# Minibinder variants against Fusobacterium homoserine kinase

The target was homoserine kinase from Fusobacterium, an enzyme of threonine biosynthesis.

Target sequence: MLRIKVPATSANLGPGFDTFGLALNLFNIFYVEKAEEVLLENVEEEFRNENNTFVVAYIKTLASCGKKAGIHVKFDTKIPISRGLGSSSSLVVAGVLAANSLHHLQLSVQEMLKICVEIEGHPDNVAPCLLGGFVTSLLDKNSIYTQKIDVHPKFHFSVFIPDFEVKTSEARRVLPEKISLQDSVFTLSRAVFLCFALQRGEEENLHVFFQDKIHEPHRKKLIPDYEDLQKEVMRKGALAFMISGSGSTCLAVSLEENFSKNLNLSGMKAKWRAMDCRLHSEGAEVIEIEFKNQKK

Starting minibinder, 79 residues: MLVVLRYYSIEGDDYLDRLEAEEEFSIDVTKFSKDEVSVTVIFPGSDKEHTITIYPKDEELQKQELETDDSIIILELIN

Predicted complex (target, then binder):
């Protein structure tokens, strides 16, 4: 039996649209074993079929090596679906890892990442999910480039998960087809400074470096309470506040491990759940578990 | 990177179905990297946690064995 553990991810991180991703210590766990057919346990009936993203990734990975097999999967998923925390990418990464490890395919990290990107279309969530940490990534033709960036341990992360979804298609539809040169320079300059500030522990101007003019100004309109939540979070001493991925989850950066403890969210229109997280530096984990009933 | 955790019951009882085993003991992976893999094993009805660690970059430390009151636990790098 394999135990596969994959982290949630927060993409974009303000100015890093489709480029930045951050792994968080919130996990999906999958217990997997070889089987003749596809059997899925502990998953909602609408996802209990071969169109499940985990199964799609598993089958595609096997097919890339000329193989075909079933699988028995027990889901222990805690990453909220359709909340901008990389739930879909977690299933893709776990499915690829399941194929690679159950069948000893000996795929490199780069080969597995390529399969993940072929399925998801973007590296920004799958790269930090597989690699852990803060990852900057890009896709150039058929080449995927990644750089893992150390984040100073003084920085803590809090997620604010609402009771409503924002569909990825809806979040992409509100984006403009074109942006001004000025807005491009605004966002590019901040993305560069952000990387160094996070690495060096430079907290003083982080609220400037997390600003964006590509996606945030448009996507925040899809999130009721965005401005009221931002005001409360910043008033309580957060260094920055942003949308996690395409939303609907929002992310705060602070210097406090338990930042959310004293926030007052009762005045919001939606129901918001606050969760204090840490950067997850190790990425995806695969452990084979063998059970024996006797010594020797 | 693939790591195997092997569990042997000293009592010699037949093991439960593999997917039902999570109630008999649980694992917490505290570190998982090329530098270090550390796993804590937690048994229902025991007050003790057992931590076992390997170092994938050191060929002499890629396997560790731990004997408890009622089990043997092995952690080993496979590839």
């Amino acid at each position: 039996m394999l135990r596969i553990k994959v982290p949630a991810t927060s993409a974009n991180l303000g100015p890093g649209f489709d480029t930045f991703g951050l792994a968080l210590n919130l996990f999906n766990i999958f217990y997997v074993e070889k089987a003749e057919e596809v059997l899925l346990e502990n998953v909602e009936e609408e996802f209990r079929n071969e169109n499940n993203t985990f199964v799609v990734a598993y089958i595609k990975t096997l097919a890339s090596c000329g193989k075909k097999a079933g699988i028995h999967v027990k889901f222990d998923t805690k990453i909220p679906i359709s909340r901008g925390l990389g739930s879909s990418s977690s299933l893709v990464v776990a499915g690829v890892l399941a194929a690679n490890s159950l069948h000893h395919l000996q795929l490199s990290v780069q080969e597995m990442l390529k399969i993940c990107v072929e399925i998801e279309g973007h590296p920004d969530n799958v790269a930090p999910c597989l690699l852990g940490g803060f990852v900057t990534s890009l896709l150039d033709k058929n080449s995927i480039y990644t750089q893992k960036i150390d984040v100073h341990p003084k920085f803590h992360f809090s997620v604010f998960i609402p009771d409503f979804e924002v569909k990825t298609s809806e979040a992409r539809r509100v984006l403009p087809e074109k942006i001004s040169l000025q807005d491009s320079v605004f966002t590019l300059s901040r993305a560069v400074f952000l990387c160094f500030a996070l690495q060096r522990g430079e907290e003083e101007n982080l609220h400037v470096f997390f600003q964006d003019k590509i996606h945030e100004p448009h996507r925040k309109k899809l999130i009721p309470d965005y401005e009221d939540l931002q005001k409360e979070v910043m008033r309580k001493g957060a260094l920055a506040f942003m949308i996690s991925g395409s939303g609907s989850t929002c992310l705060a950066v602070s210097l406090e491990e338990n930042f959310s403890k004293n926030l007052n969210l009762s005045g919001m229109k939606a129901k918001w759940r606050a969760m204090d997280c840490r950067l997850h530096s190790e990425g995806a984990e695969v452990i084979e578990i063998e059970f024996k009933n006797q010594k020797k | 990177m693939l790591v195997v955790l092997r569990y042997y019951s000293i009592e010699g009882d037949d093991y439960l179905d593999r997917l039902e085993a999570e109630e008999e003991f649980s694992i917490d992976v505290t570190k998982f990297s090329k530098d270090e893999v550390s796993v804590t094993v937690i048994f229902p009805g025991s007050d003790k946690e057992h931590t076992i660690t390997i170092y994938p970059k050191d060929e002499e430390l890629q396997k560790q064995e731990l004997e408890t009151d009622d089990s043997i636990i092995i952690l080993e790098l496979i590839n």

The site centred on the target's C-terminal strand, E285 to N293, where hydrophobic I287, I289 and F291 alternate with charged E288, E290 and K292. The binder's first strand paired with it through backbone hydrogen bonds from V3, L5, Y7 and S9, while binder F25, I27, V29 and F32 added side-chain contacts. All structures and outcomes here were predicted, and none was measured. Each candidate was built on and compared with the best design so far, called the reference.

## R6T/F32R

The R6T/F32R variant's predicted engagement with the target faded. In the reference, R6 on the binder's first strand formed a salt bridge with target E290, and F32 on its second strand rested against target E285, V286 and I287. The candidate could not be placed reliably, so its contacts could not show which mutation was responsible. The starting design remained the reference.

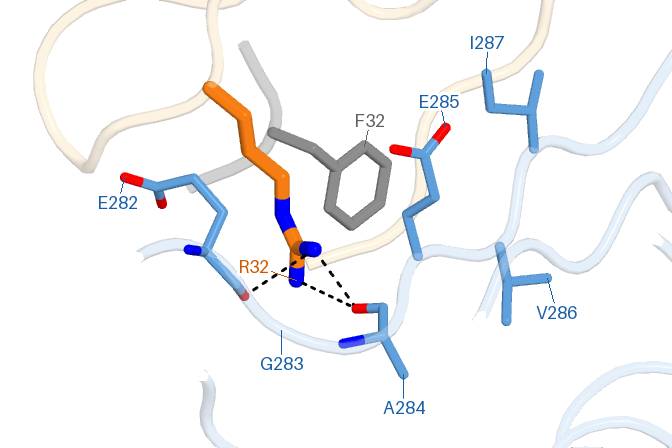
F32R near target E285, V286 and I287, with the old side chain in gray, the new one in orange and target residues in blue. Only one of the repeated predictions is pictured each time, with dashes for its possible hydrogen bonds; only those that persist from model to model count as bonds in the text.

## Y8Q/L19H

The Y8Q/L19H change seemed to do little to predicted binding. Binder Y8, on the first strand, had lain against target K292 and K295, whereas Q8 only grazed K292 and Q294. In the binder's helix, L19 had no steady partner and H19 brushed target M1 and E33. Binder I27 gained a backbone hydrogen bond to target R3, perhaps offsetting the lost aromatic contact. Neither mutation was kept.

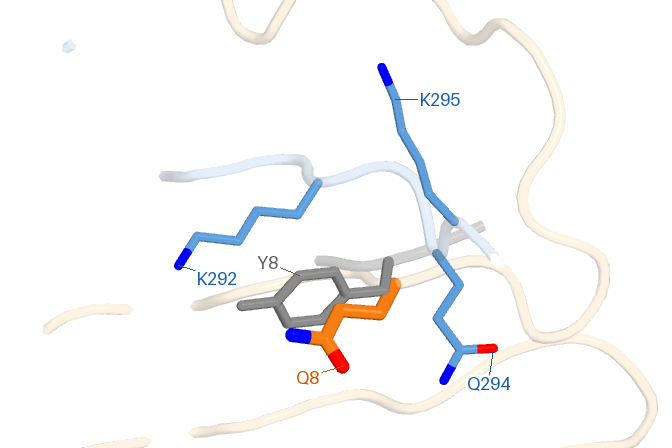
Y8Q beside target K292, Q294 and K295.

## I27H

I27H weakened predicted affinity for the target. On the binder's second strand, I27 had nestled against target R3 and I289, and with histidine no dependable binding mode emerged. A polar ring was probably a poor substitute for an aliphatic side chain beside the target's isoleucine. I27 stayed.

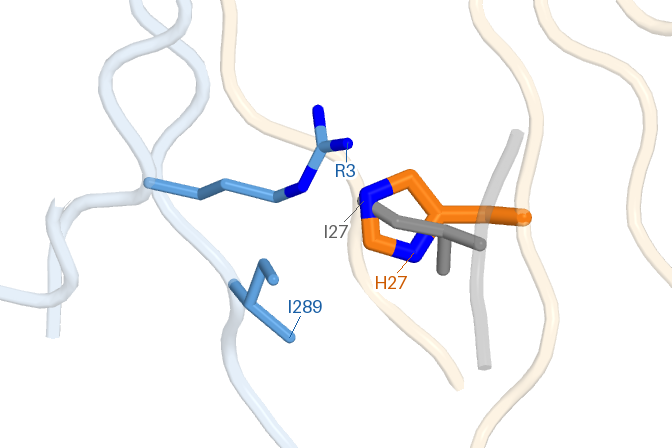
I27H beside target R3 and I289.

## V4K/E22M

Under V4K/E22M, computed affinity went up. Binder V4 had touched target E288 and E290 from the first strand, and K4 kept those contacts while forming salt bridges with both. In the helix, E22 had made no lasting contact, but M22 settled against a hydrophobic patch of target M1, Y31, I289 and F291. Binder L19 also reached target M1 and Y31, while binder Y8 lost target K295.

Both charge pairing and nonpolar burial plausibly contributed, though their shares could not be separated. This candidate became the reference.

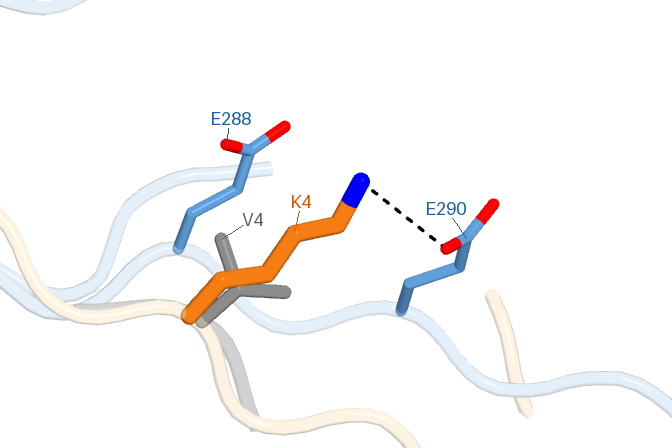
V4K beside target E288 and E290.

## V3E/F25I

With V3E/F25I, the binder was predicted to be far looser than the reference. Binder V3 had joined the strand pairing at target E288, and loop residue F25 had leaned on target F291. No trustworthy complex was obtained. A charge at position 3 or the loss of an aromatic partner for F291 could each have been costly, and both mutations were dropped.

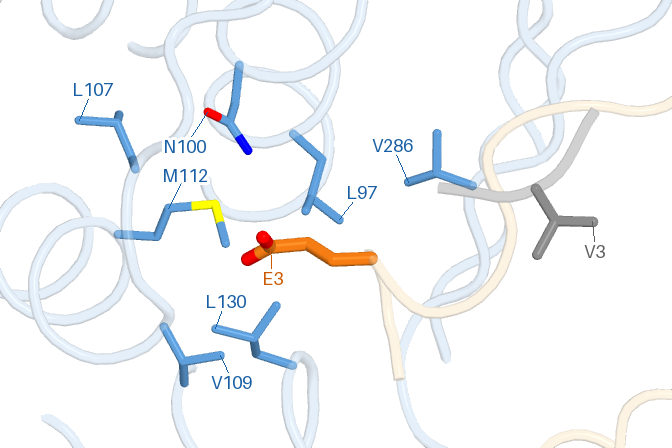
V3E laid onto the reference pose, with target residues including L97, L107, V109 and V286.

## V3R/D13N

The V3R/D13N variant's modelled engagement fell sharply. The reference had backbone hydrogen bonds from binder V3 to target E288 and from binder loop residue D13 to target N293, but the candidate's position was too uncertain to assign contacts. Opposite charges at position 3 had now both accompanied large losses, suggesting a need for a nonpolar residue, although neither was tested alone. The reference stood.

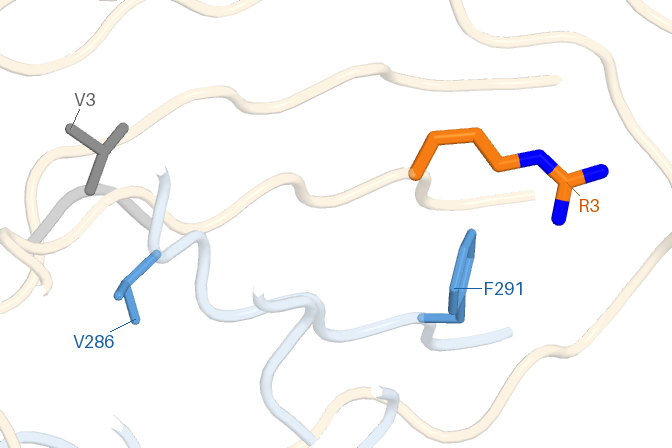
V3R laid onto the reference pose, with target V286 and F291.

## R6T/F32Y

The R6T/F32Y change seemed to help predicted binding. Binder R6 had contacted target E290, by now without a salt bridge, and T6 met target K292 instead. Binder Y32 retained the contacts with target E285 and V286, gave up I287 and formed a hydrogen bond to the V286 backbone. Elsewhere, binder K4 lost its salt bridge to target E288, and binder L19 lost target Y31.

Threonine suits a strand, and tyrosine adds a hydroxyl while preserving the ring. The contrast with R6T/F32R pointed toward position 32, though the two backgrounds also differed. Both mutations entered the reference.

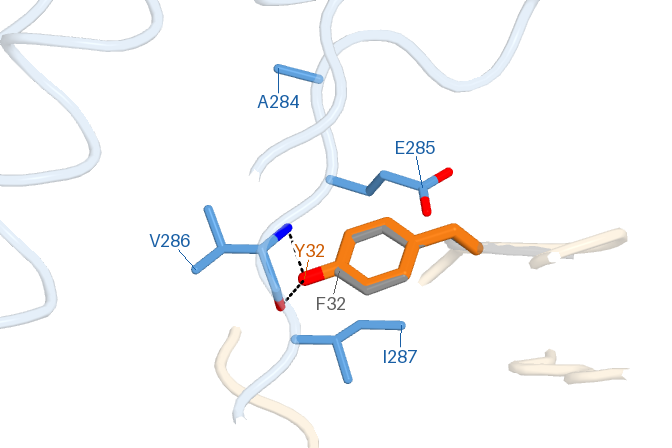
F32Y beside target A284, E285, V286 and I287.

## K4Y/V39M

K4Y/V39M lowered the expected affinity. Binder Y4 still lay across target E288 and E290, but a neutral ring could not reproduce lysine's salt bridge to E290. On the binder's third strand, V39 and M39 alike only skimmed target I287. Binder L19 gained target K74, and binder V29 lost target I287. The missing charge pair was a plausible cause, without excluding V39M. The reference was retained.

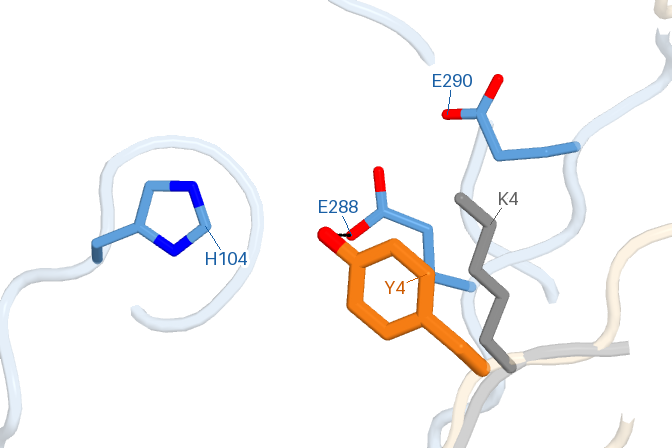
K4Y near target H104, E288 and E290.

## K48E

Under K48E, predicted affinity held steady. This binder loop position made no consistent target contact with either side chain, which probably explained why reversing its charge mattered so little. The mutation was not carried forward.

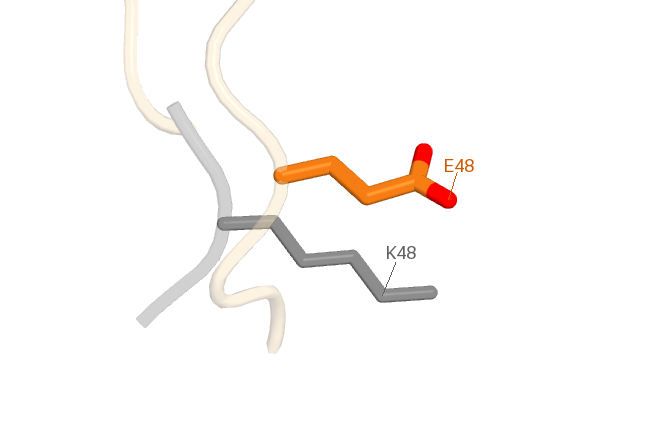
K48E, with no target residue close enough to be drawn.

## V3M/S9T

V3M/S9T gave a binder computed to be looser than the reference. Both first-strand positions kept their backbone pairing: M3 with target E288, and T9 with target K292 plus a new bond to Q294. Binder Y32, however, lost its packing against target V286. These modest shifts did not clearly explain the decline, though a preference for compact, strand-forming valine would fit all the position 3 variants. Neither mutation was adopted.

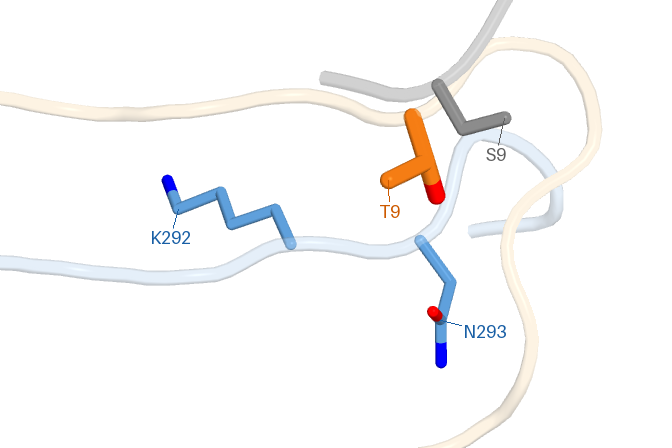
S9T beside target K292 and N293.

## Y7I

The Y7I variant's predicted engagement intensified. Like tyrosine, binder I7 paired its backbone with target E290 and K292 and set its side chain against F291. The differences lay elsewhere: binder T6 gained target E290, binder Y15 reached target F291, and binder R18 formed a salt bridge with target E33, while binder V29 lost target I287. The smaller, beta-branched residue may have let its neighbours fit more closely around F291. Y7I was carried into the reference.

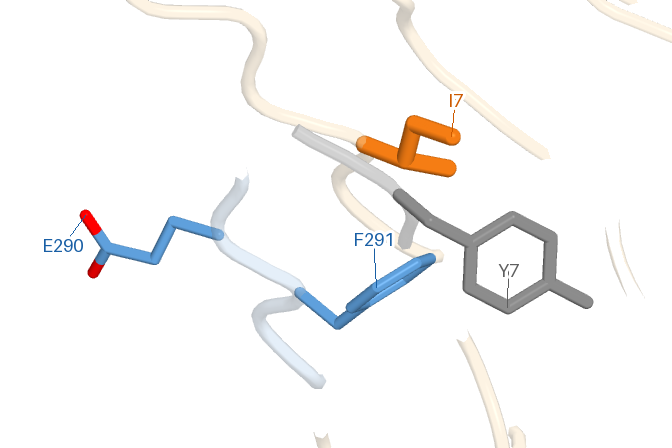
Y7I beside target E290 and F291.

## I10L/F25I

The I10L/F25I change appeared to leave modelled binding about where it was. Both positions lay in binder loops. I10 had grazed target Q294, and L10 grazed Q294 and K296, while I25 preserved phenylalanine's contact with target F291. This tolerance suggested that V3E had been the main liability in V3E/F25I. The reference did not change.

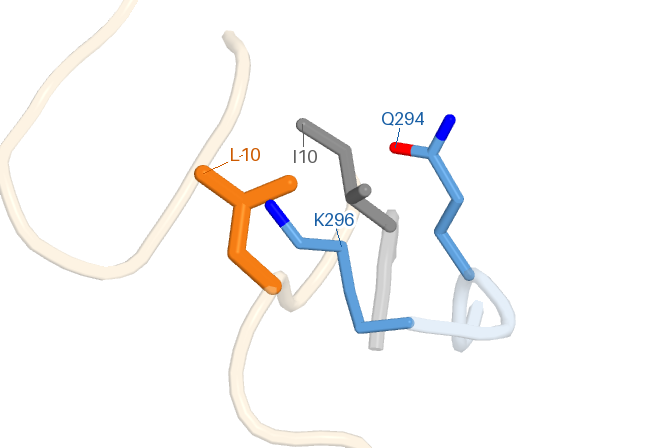
I10L near target Q294 and K296.

## I7W

I7W greatly weakened predicted affinity. Binder W7 maintained the backbone bonds to target E290 and K292 and the contact with F291. However, binder T6 lost target E290 and binder Y15 lost target F291, while binder V29 regained target I287. Much of the rearrangement seen with Y7I was thus reversed, consistent with bulky rings crowding this position. I7 was retained.

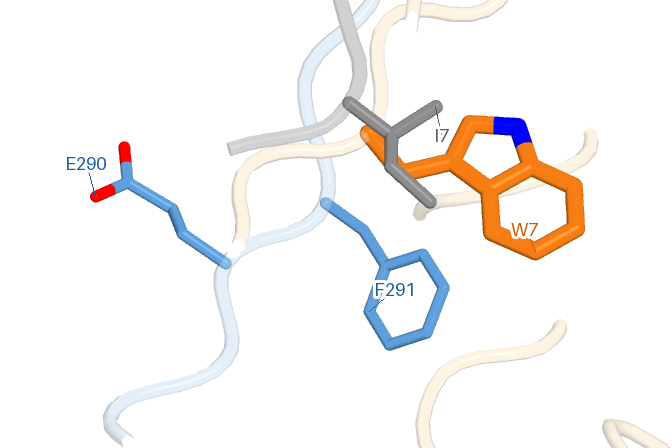
I7W beside target E290 and F291.

## Y8W

Under Y8W, computed affinity stayed about level. Binder Y8 had rested on target K292 and Q294. W8 also reached K295 and hydrogen-bonded to the Q294 backbone, while binder T6 lost target E290. With glutamine tolerated too, contacts along this possibly flexible end of the target seemed to count for little. Y8 stayed.

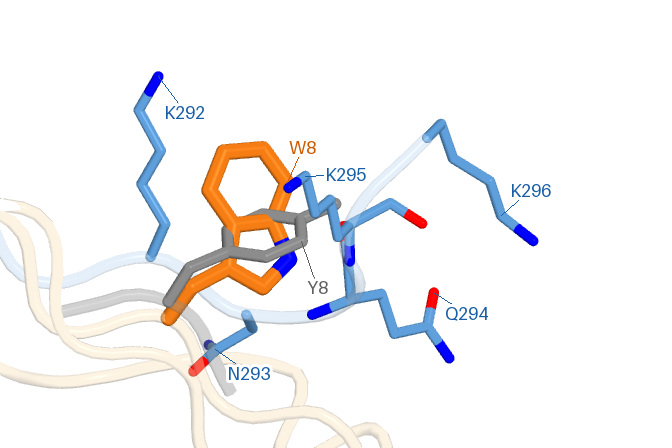
Y8W beside target K292, Q294 and K295.

## The resulting design and the target's preferences

The best design overall carried V4K/R6T/Y7I/E22M/F32Y. Its predicted binding ranked far above that of the start, and its interface was modelled with confidence.

Final sequence: MLVKLTIYSIEGDDYLDRLEAMEEFSIDVTKYSKDEVSVTVIFPGSDKEHTITIYPKDEELQKQELETDDSIIILELIN

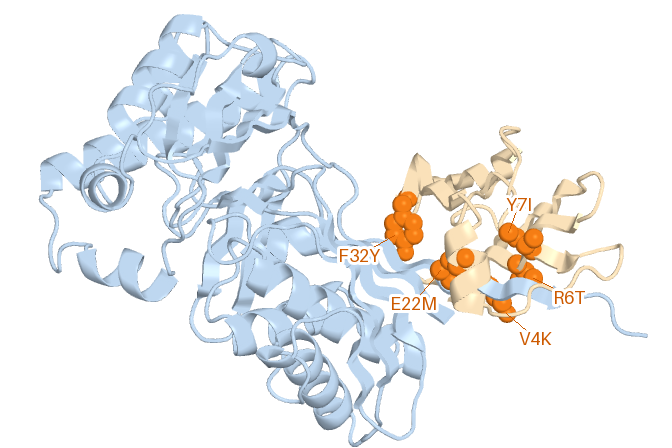
The final complex, with the target in pale blue, the binder in pale orange and side chains that differ from the start as orange spheres.

The predictions favored a binder that pairs with the target's C-terminal strand through the backbone of positions 3, 5, 7 and 9. Compact, beta-branched hydrophobic residues fared best at 3 and 7, with isoleucine at 7 supported by single mutations. Facing the target's charged residues, the favored designs had lysine at 4 beside E288 and E290, and threonine at 6. They covered the target's hydrophobic surface around I289 and F291 with methionine at 22, phenylalanine or isoleucine at 25, and isoleucine at 27, while tyrosine at 32 bonded to the target's V286 backbone. The choices at 3, 4, 6, 22, 25 and 32 rested on paired mutations and were therefore less certain.

The predictions argued against bulky aromatics at binder position 7 and histidine at 27 and, more tentatively, against a charge at 3, arginine at 32 or losing the positive charge at 4. The substitutions tried at 8, 10 and 48 made little predicted difference.